The target is TusA, a sulfurtransferase from Archaea.

Target sequence: MAEEIIPDETLDVRGECCPYPLILTKKKVEQLKSGEILKIIADDPVAPQNIDSWTKKSGNKLLAVRQEGNIYNIFVRRT

The binder is a nanobody (VHH) with this starting sequence: EVQLLESGGGEVQPGGSLRLSCAASGFIDSDSIMSWYRQAPGKQREWVSTILSGDDTFYAESVKGRFTISRDNAKNTLYLQMSSLRAEDTAVYYCAKDKDPLTSSRGRLNFYWGQGTLVTVKP

Predicted structure:
């Protein structure tokens, strides 16, 4: 069974490079309610690493990183 | 409104060190997002480092392990400690502070920018 993650909000940061994908992710997650899920669409190859590091330090949860070609679909739950 | 003033630039030989400062005249707190950028002659402005809330730090790959971003909120000052400097680090270095935390509808962030401080690494 493929894991289905249904986001509450989507943030498209394709075309953005550091630090914008990280900054925009932080701002958007802080607007979510506890338990809500954000899908981030990025094409900067370091965005998954930076977002992962941020979630661990901020107490939020990285659910998945799914790559489709040069695009990363990153799923974060606000804790 | 925030005003940013960089200092600490100068000439240095390869392998040398410099510490840049960015004094802010406006409010800075632990939730402020601050960055360093640089621009070499004839090149586009390039991201160097960012510090987030909780003092989480992030670096461009080209400077990782050589540069350290930090801040002192009591002094309203952002720092960039640069070591193992190379000729390719020659640039005007800019301090930046994120302007607006609230909206995502338009997608773009804007920063307050300083006027820059020149770092020259002689070959």
């Amino acid at each position: 069974m493929a894991e289905e993650i249904i986001p509450d909000e989507t943030l498209d940061v394709r075309g953005e490079c550091c630090p914008y994908p990280l900054i925009l992710t932080k701002k958007k997650v802080e607007q979510l309610k506890s338990g809500e899920i954000l899908k981030i669409i990025a094409d900067d190859p370091v965005a998954p690493q930076n977002i992962d590091s941020w979630t661990k330090k901020s107490g939020n949860k990285l659910l998945a990183v799914r790559q489709e070609g040069n695009i990363y679909n990153i799923f974060v739950r606000r804790t | 409104e925030v005003q940013l003033l960089e200092s600490g630039g100068g000439e240095v030989q390869p392998g040398g060190s410099l510490r840049l400062s960015c004094a802010a005249s406006g409010f800075i707190d632990s939730d402020s997002i601050m960055s360093w950028y640089r621009q070499a002659p004839g090149k586009q402005r390039e991201w160097v480092s960012t510090i987030l809330s909780g003092d989480d730090t992030f670096y461009a790959e080209s400077v990782k392990g050589r540069f350290t971003i930090s801040r002192d909120n009591a002094k309203n000052t952002l720092y960039l400690q640069m070591s193992s400097l190379r000729a390719e680090d020659t640039a005007v270095y800019y301090c930046a502070k994120d302007k607006d935390p609230l909206t995502s509808s338009r997608g773009r962030l804007n920063f307050y920018w300083g006027q820059g401080t020149l770092v020259t690494v002689k070959p």

The site on TusA includes a helical face (Tyr20, Leu22, Ile23, Leu24, Lys26, Lys27, Lys28, Glu30, Gln31), the preceding loop (Val13, Arg14, Glu16, Cys18, Pro19) and a strand (Thr10 to Asp12). Numbering runs sequentially along each chain and follows no antibody scheme. All structures and binding effects here are computed, not measured. Each variant is built on and compared with the current lead, initially the starting design.

## Variant 1

Q: What does Leu109Ile in the binder's CDR3 do?

A: It ranks about level with the current lead and is not kept. Leu109 rests against target Tyr20, while isoleucine also reaches Ile23 and Leu24. Both isomers seem to suit this hydrophobic patch, and the wider contact brings no evident gain.

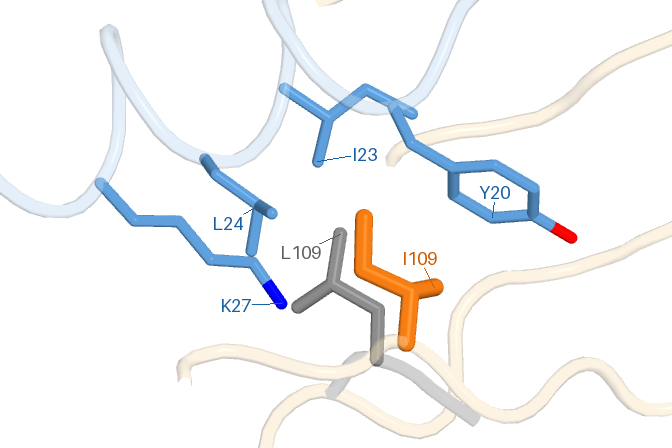
Leu109Ile, with the old side chain in gray, the new one in orange, and target Tyr20, Ile23, Leu24 and Lys27 in blue. These views use one predicted model apiece and draw its polar contacts as dashes; the description keeps to bonds found in a majority of the models.

## Variant 2

Q: How does Thr103Val in CDR3 fare?

A: The ranking is essentially unchanged, so threonine stays. Thr103 has no stable contact with TusA, and valine, which replaces its hydroxyl with a methyl, only grazes target Lys27, probably too lightly to matter.

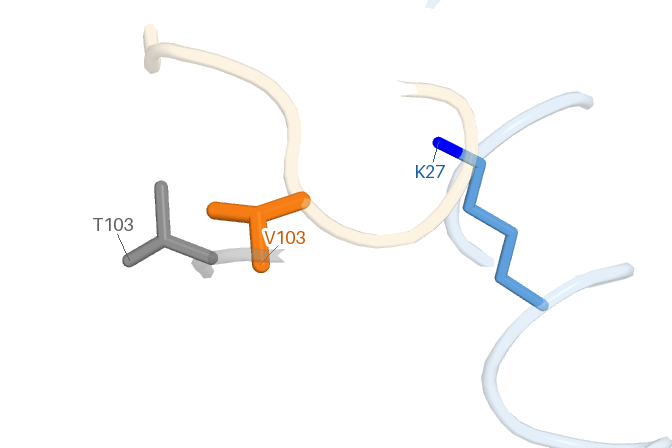
Thr103Val beside target Lys27.

## Variant 3

Q: What follows from Phe58Gln in CDR2?

A: This variant underperforms in silico and is dropped. Phe58 lies against target Leu22, Asn50 and Ser53, whereas the glutamine variant cannot be placed reliably on TusA. A flexible, polar amide is probably a poor substitute for the ring's broad packing surface.

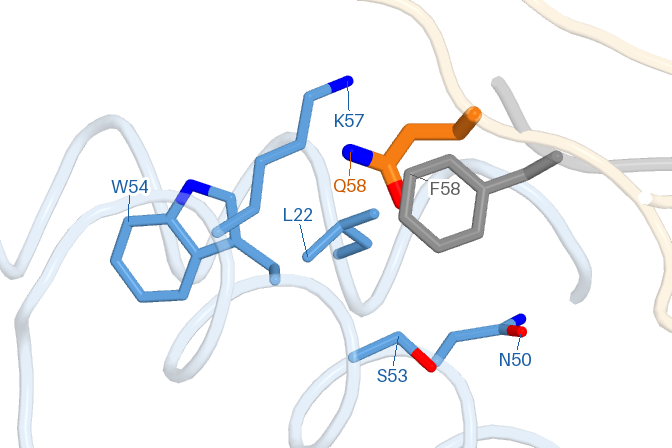
Phe58Gln with target Leu22, Asn50, Ser53, Trp54 and Lys57.

## Variant 4

Q: Where does Asp98Ser in CDR3 rank?

A: It roughly ties with the current lead, which is retained. The salt bridge from Asp98 to target Lys27 gives way to a faint contact with Tyr20, and the binder shifts. Binder Tyr37 gains a hydrogen bond to the target Cys18 backbone, and Leu52 moves from target Leu22 to Ile23, while binder Asp56 and Phe58 leave target Lys57 and Asn50, respectively. Gains and losses may cancel.

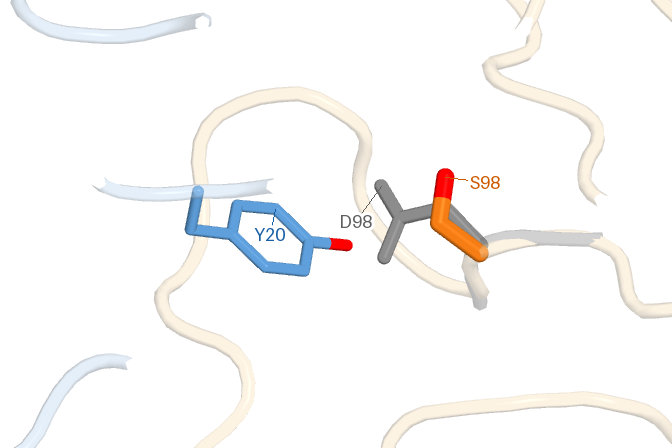
Asp98Ser near target Tyr20.

## Variant 5

Q: What is the effect of Asp100Ala in CDR3?

A: It is computed to be about neutral and is not adopted. Asp100 makes a backbone hydrogen bond with target Lys27; alanine has no lasting contact. The binder shifts, with the same changes at Leu52, Asp56 and Phe58 as in variant 4. A new hydrogen bond from binder Asp98 to target Tyr20 may compensate.

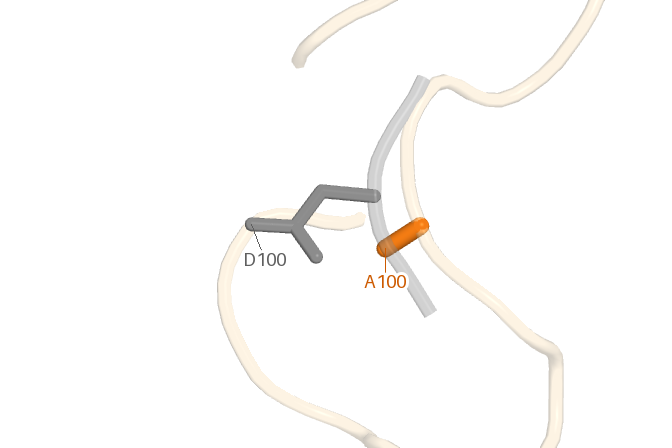
Asp100Ala, with no target residue near enough to draw.

## Variant 6

Q: How do Ile33Trp in CDR1, Asp56Lys and Phe58Leu in CDR2, and Leu102Gln in CDR3 perform together?

A: They score below the current lead and are discarded. Beforehand, Ile33 contacts target Ile23 and Lys26, Asp56 meets target Lys57, Phe58 covers the patch around target Leu22, and Leu102 brushes target Gln31. Afterward, the binding geometry is uncertain. Added bulk, like charges or the lost ring could be responsible, but no mutation is isolated.

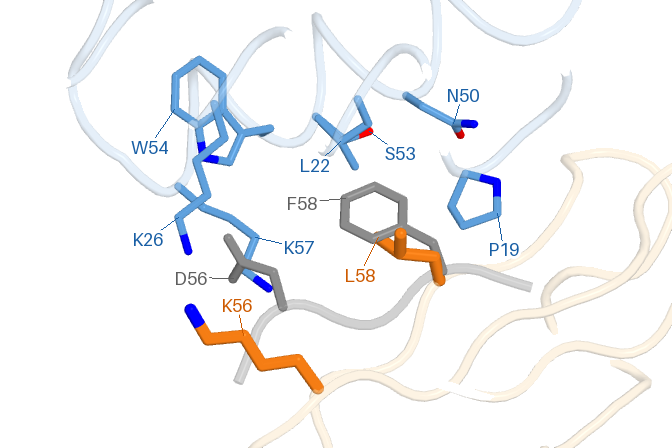
Phe58Leu and Asp56Lys among target residues including Leu22, Lys26, Trp54 and Lys57.

## Variant 7

Q: What about Leu52Ile and Asp56Met in CDR2 with Pro101Trp and Phe111Arg in CDR3?

A: The combination ranks lower and is set aside. In the current lead, Leu52 sits against target Leu22, Lys26 and Trp54, Asp56 against Lys57, and Phe111 against Ile23, while Pro101 skims target Lys27. No dependable pose emerges for the variant. Arginine may suit the nonpolar Ile23 surface poorly, though any of these mutations could contribute.

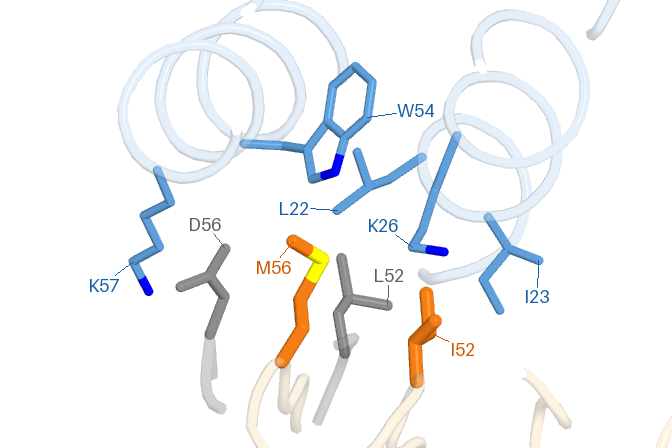
Leu52Ile and Asp56Met with target Leu22, Ile23, Lys26, Trp54 and Lys57.

## Variant 8

Q: How does the design respond to Ser35Glu in CDR1?

A: The mutation is expected to reduce affinity, so serine remains. Ser35 lightly touches target Pro19, and with glutamate the complex cannot be modelled with confidence. A longer, charged side chain may not fit beside this nonpolar residue.

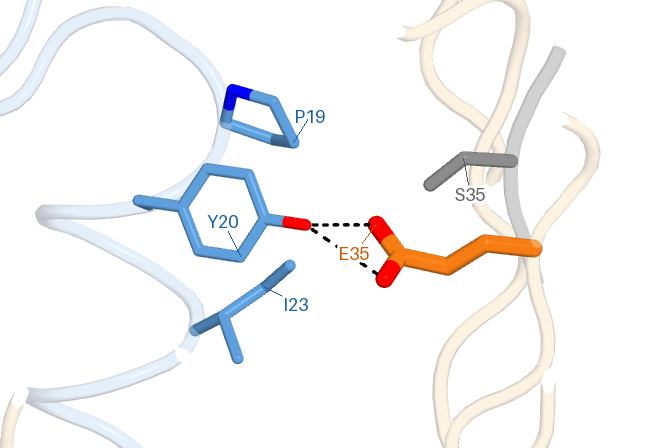
Ser35Glu near target Pro19, Tyr20 and Ile23.

## Variant 9

Q: What does Phe58Tyr in CDR2 do?

A: It outperforms the starting design in silico and becomes the current lead. Tyrosine preserves the packing against target Leu22, Asn50 and Ser53, extends it to Trp54, and hydrogen bonds to the Trp54 backbone. Unlike glutamine, it supplies a polar group while keeping the ring, which plausibly explains the difference.

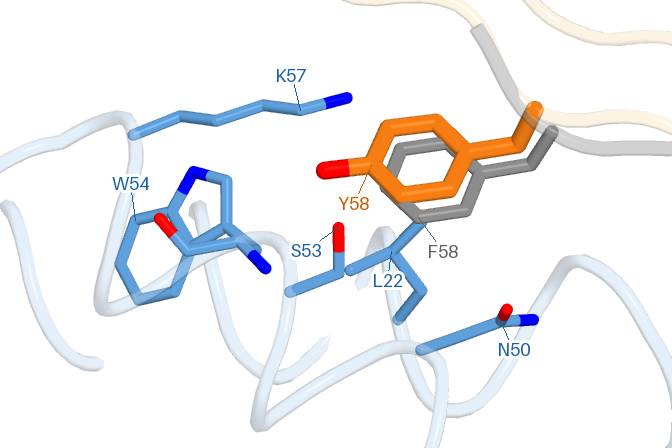
Phe58Tyr with target Leu22, Asn50, Ser53, Trp54 and Lys57.

## Variant 10

Q: How does Asp98Ser in CDR3 fare with binder Tyr58 present?

A: It scores below the current lead, and aspartate stays. Serine cannot form the salt bridge to target Lys27, and the binder's placement becomes uncertain. The mutation was neutral earlier, so the rearrangement seen then may be less accessible now.

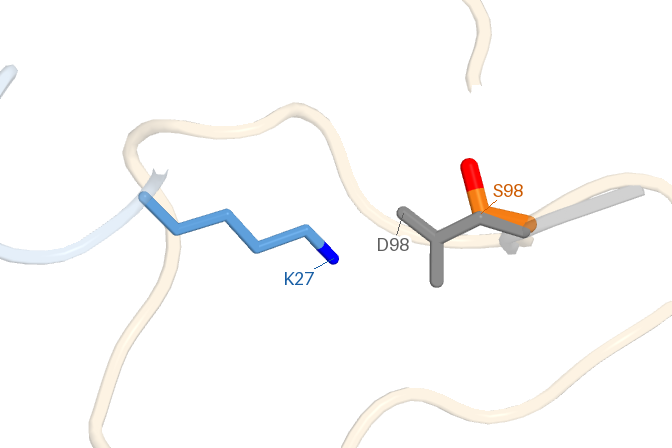
Asp98Ser beside target Lys27.

## Variant 11

Q: What follows from Pro101Ala in CDR3?

A: The variant ranks higher and takes over as the current lead. Proline and alanine both merely graze target Lys27, so contacts do not explain the gain. Removing proline's backbone constraint might let the loop settle more comfortably.

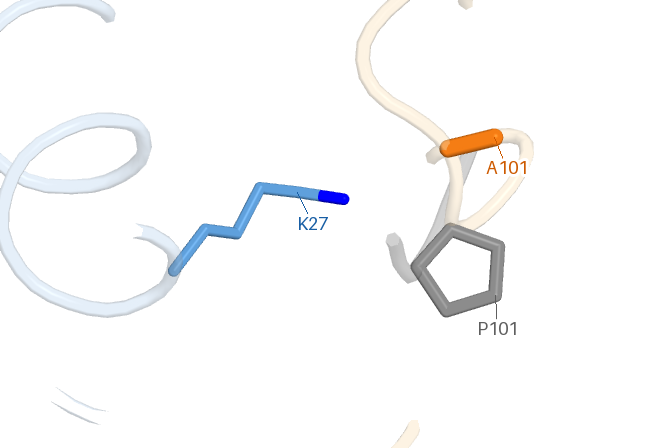
Pro101Ala beside target Lys27.

## Variant 12

Q: What is the effect of Leu52Asp in CDR2?

A: It is computed to be unfavorable and is not kept. Leucine lies against target Leu22 and Lys26; aspartate meets Ile23 and forms a salt bridge with Lys26. As the pose shifts, binder Ser35 and Tyr37 hydrogen bond to target Tyr20, and Thr50 meets target Pro19. However, binder Trp47, Asp56 and Tyr58 lose target Cys18, Lys57 and Leu22, respectively. The lost packing may outweigh the new polar contacts here.

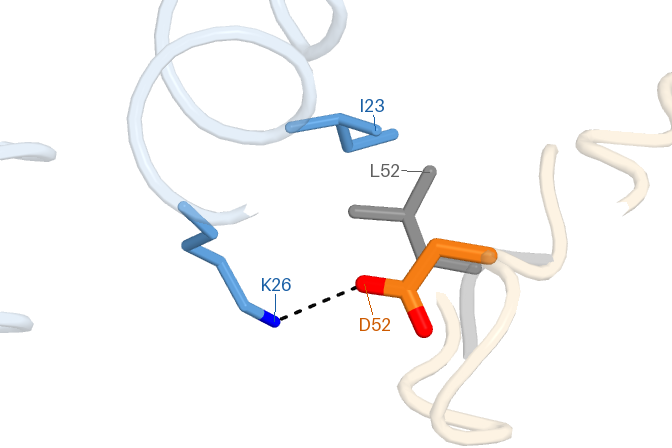
Leu52Asp with target Ile23 and Lys26.

## Variant 13

Q: Where does Tyr58Phe in CDR2 rank?

A: It ranks far lower, so tyrosine is retained. Phenylalanine still touches target Leu22 and Trp54, but loses the Asn50 contact and the hydrogen bond to the Trp54 backbone. A new salt bridge from binder Arg108 to target Glu16 does not make up the difference. Together with variant 9, this suggests that the hydroxyl matters.

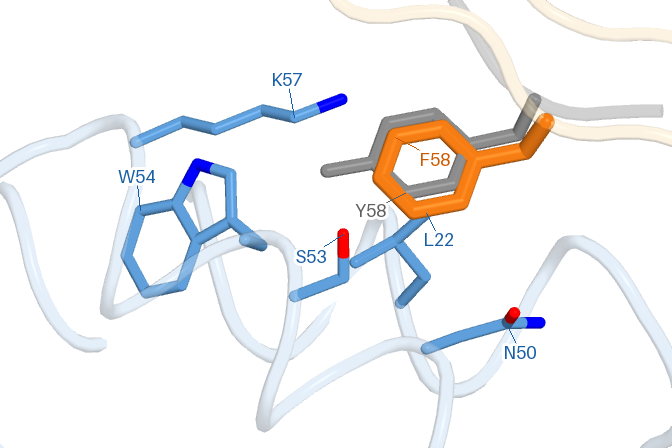
Tyr58Phe with target Leu22, Asn50, Ser53, Trp54 and Lys57.

## Variant 14

Q: How does Leu109Ile in CDR3 perform alongside binder Tyr58 and Ala101?

A: Here it underperforms in silico and is dropped. Leu109 now spans target Tyr20, Ile23, Leu24 and Lys27. Isoleucine loses Lys27, although binder Phe111 gains packing against target Ile23. Branching closer to the backbone may fit this particular arrangement less well.

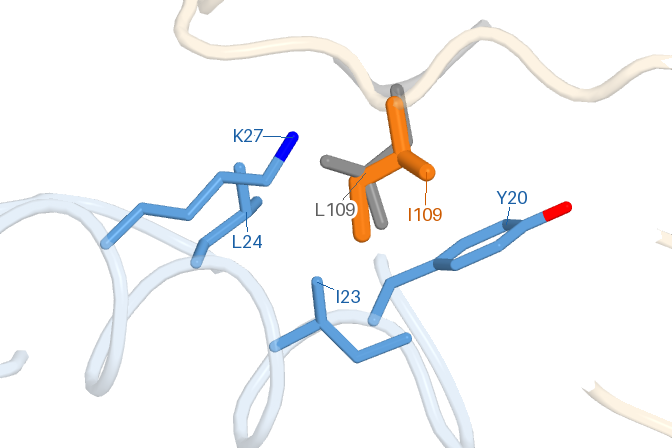
Leu109Ile with target Tyr20, Ile23, Leu24 and Lys27.

## Variant 15

Q: What does Phe111Leu in CDR3 do?

A: It is expected to reduce affinity, and phenylalanine stays. The ring brushes target Tyr20 and Ile23, while the smaller leucine brushes only Tyr20. Binder Arg106 and Arg108 gain salt bridges to target Asp12 and Glu16, respectively, so the contacts do not readily explain the decline.

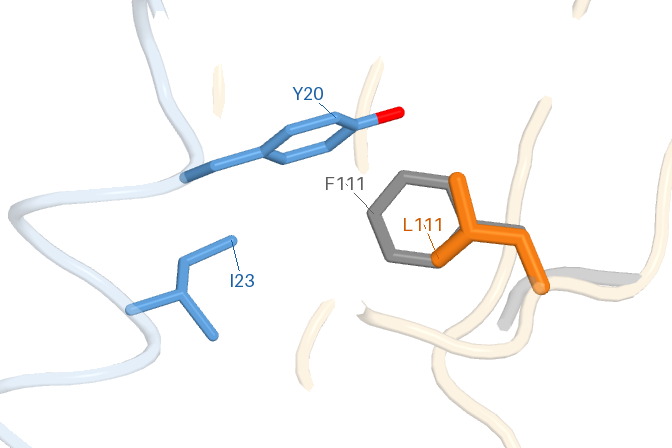
Phe111Leu near target Tyr20 and Ile23.

## Variant 16

Q: How does Gly107Phe in CDR3 fare?

A: It scores below the current lead and is discarded. Glycine just reaches target Leu24, and the ring adds only a glancing contact with Glu16, while binder Leu52 picks up target Trp54. The loop may need glycine's flexibility more than added bulk.

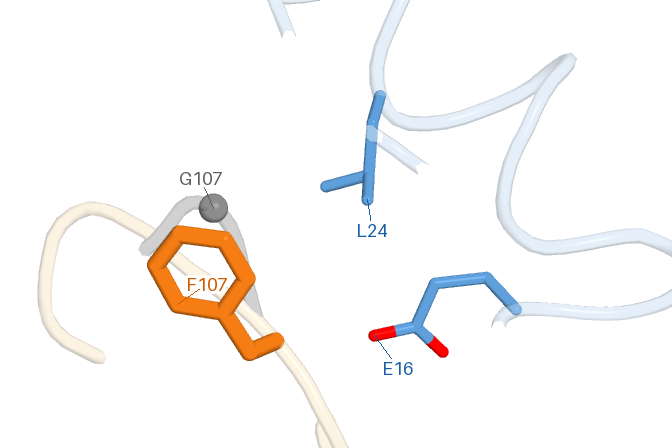
Gly107Phe near target Glu16 and Leu24.

## Variant 17

Q: How does Thr103Val in CDR3 perform alongside binder Tyr58 and Ala101?

A: It is expected to enhance affinity and is carried forward. Where threonine has no persistent contact, valine nestles against target Leu24 and Lys27 and makes a backbone hydrogen bond with Gln31. Target Lys27 also gains packing from binder Ile33 and Asp98 and a backbone hydrogen bond from Ala101. Since valine was neutral in variant 2, the intervening mutations may help it reach this partly nonpolar surface.

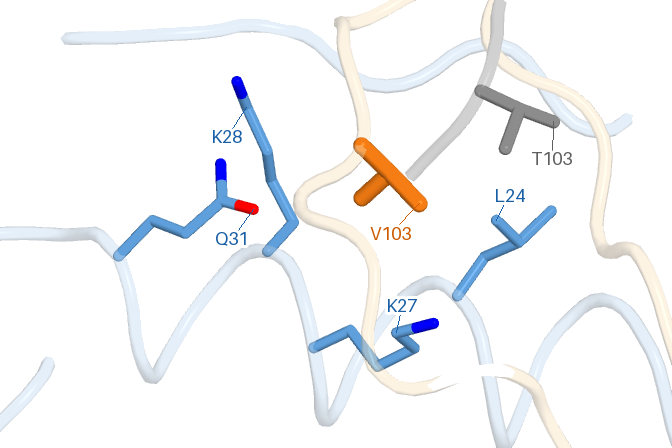
Thr103Val with target Leu24, Lys27, Lys28 and Gln31.

## Variant 18

Q: What about Ser35Ala in CDR1, Leu52Asp and Gly54Phe in CDR2, and Leu109Ile in CDR3 together?

A: The combination scores above the current lead and replaces it. Binder positions 35 and 54 previously had no stable contacts; now Ala35 grazes target Tyr20, and Phe54 lies along target Lys26 and Glu30. Asp52 trades leucine's packing on target Leu22 and Lys26 for an Ile23 contact and a Lys26 salt bridge. Ile109 keeps target Tyr20 and Leu24, loses Ile23, and adds a backbone hydrogen bond with Glu16.

The pose shifts, and binder Tyr37 and Thr50 hydrogen bond to target Tyr20, with Thr50 also packing against it. Binder Ile33 leaves target Lys26 and Lys27, and Trp47 leaves target Cys18. Neither Leu52Asp nor Leu109Ile helped alone in earlier leads, and no single mutation can take the credit.

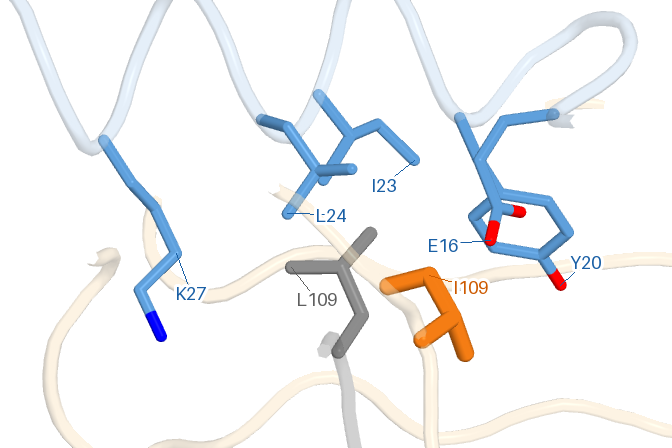
Leu109Ile with target Glu16, Tyr20, Ile23, Leu24 and Lys27.

## What the predictions favor

Variant 18 is the best design overall, ranking far higher than the start, with a confidently predicted interface. It carries Ser35Ala, Leu52Asp, Gly54Phe, Phe58Tyr, Pro101Ala, Thr103Val and Leu109Ile.

Final sequence: EVQLLESGGGEVQPGGSLRLSCAASGFIDSDSIMAWYRQAPGKQREWVSTIDSFDDTYYAESVKGRFTISRDNAKNTLYLQMSSLRAEDTAVYYCAKDKDALVSSRGRINFYWGQGTLVTVKP

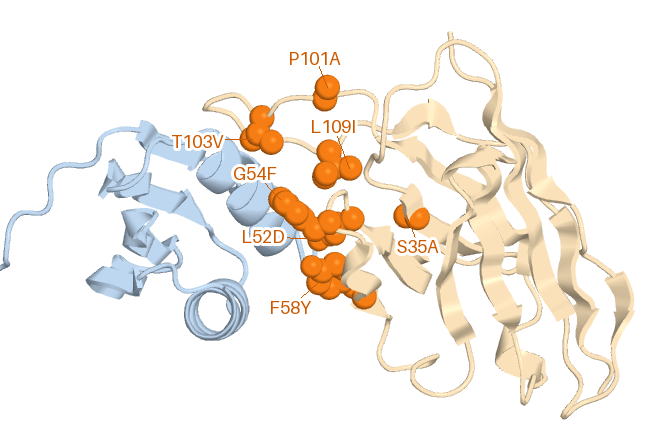
The whole final complex, with TusA in pale blue, the binder in pale orange, and side chains that differ from the start as orange spheres.

The predictions favor covering target Pro19, Tyr20, Ile23 and Leu24 with hydrophobic or aromatic side chains, here binder Ile33, Trp47, Tyr58, Val103, Ile109 and Phe111. Polar contacts surround that patch: binder Tyr37 and Thr50 hydrogen bond to target Tyr20, and binder Asp52 and Asp56 pair with target Lys26, which Phe54 also covers. CDR3 makes hydrogen bonds, largely through backbone atoms, with target Lys27, Lys28 and Gln31 and with Asp12, Arg14 and Glu16, and its Arg106 forms a salt bridge with Asp12.

The best-supported individual choices in the binder are tyrosine at 58, alanine at 101 and, once those are present, valine at 103. The evidence for Tyr58 predates the final pose, in which it contacts target Pro19 and Ile23 and hydrogen bonds to Lys26. The predictions also favor a small residue at 35, aspartate at 98, glycine at 107 and phenylalanine at 111. They argue against glutamate at 35, losing the ring or hydroxyl at 58, a bulky ring at 107, and introducing Leu52Asp or Leu109Ile alone.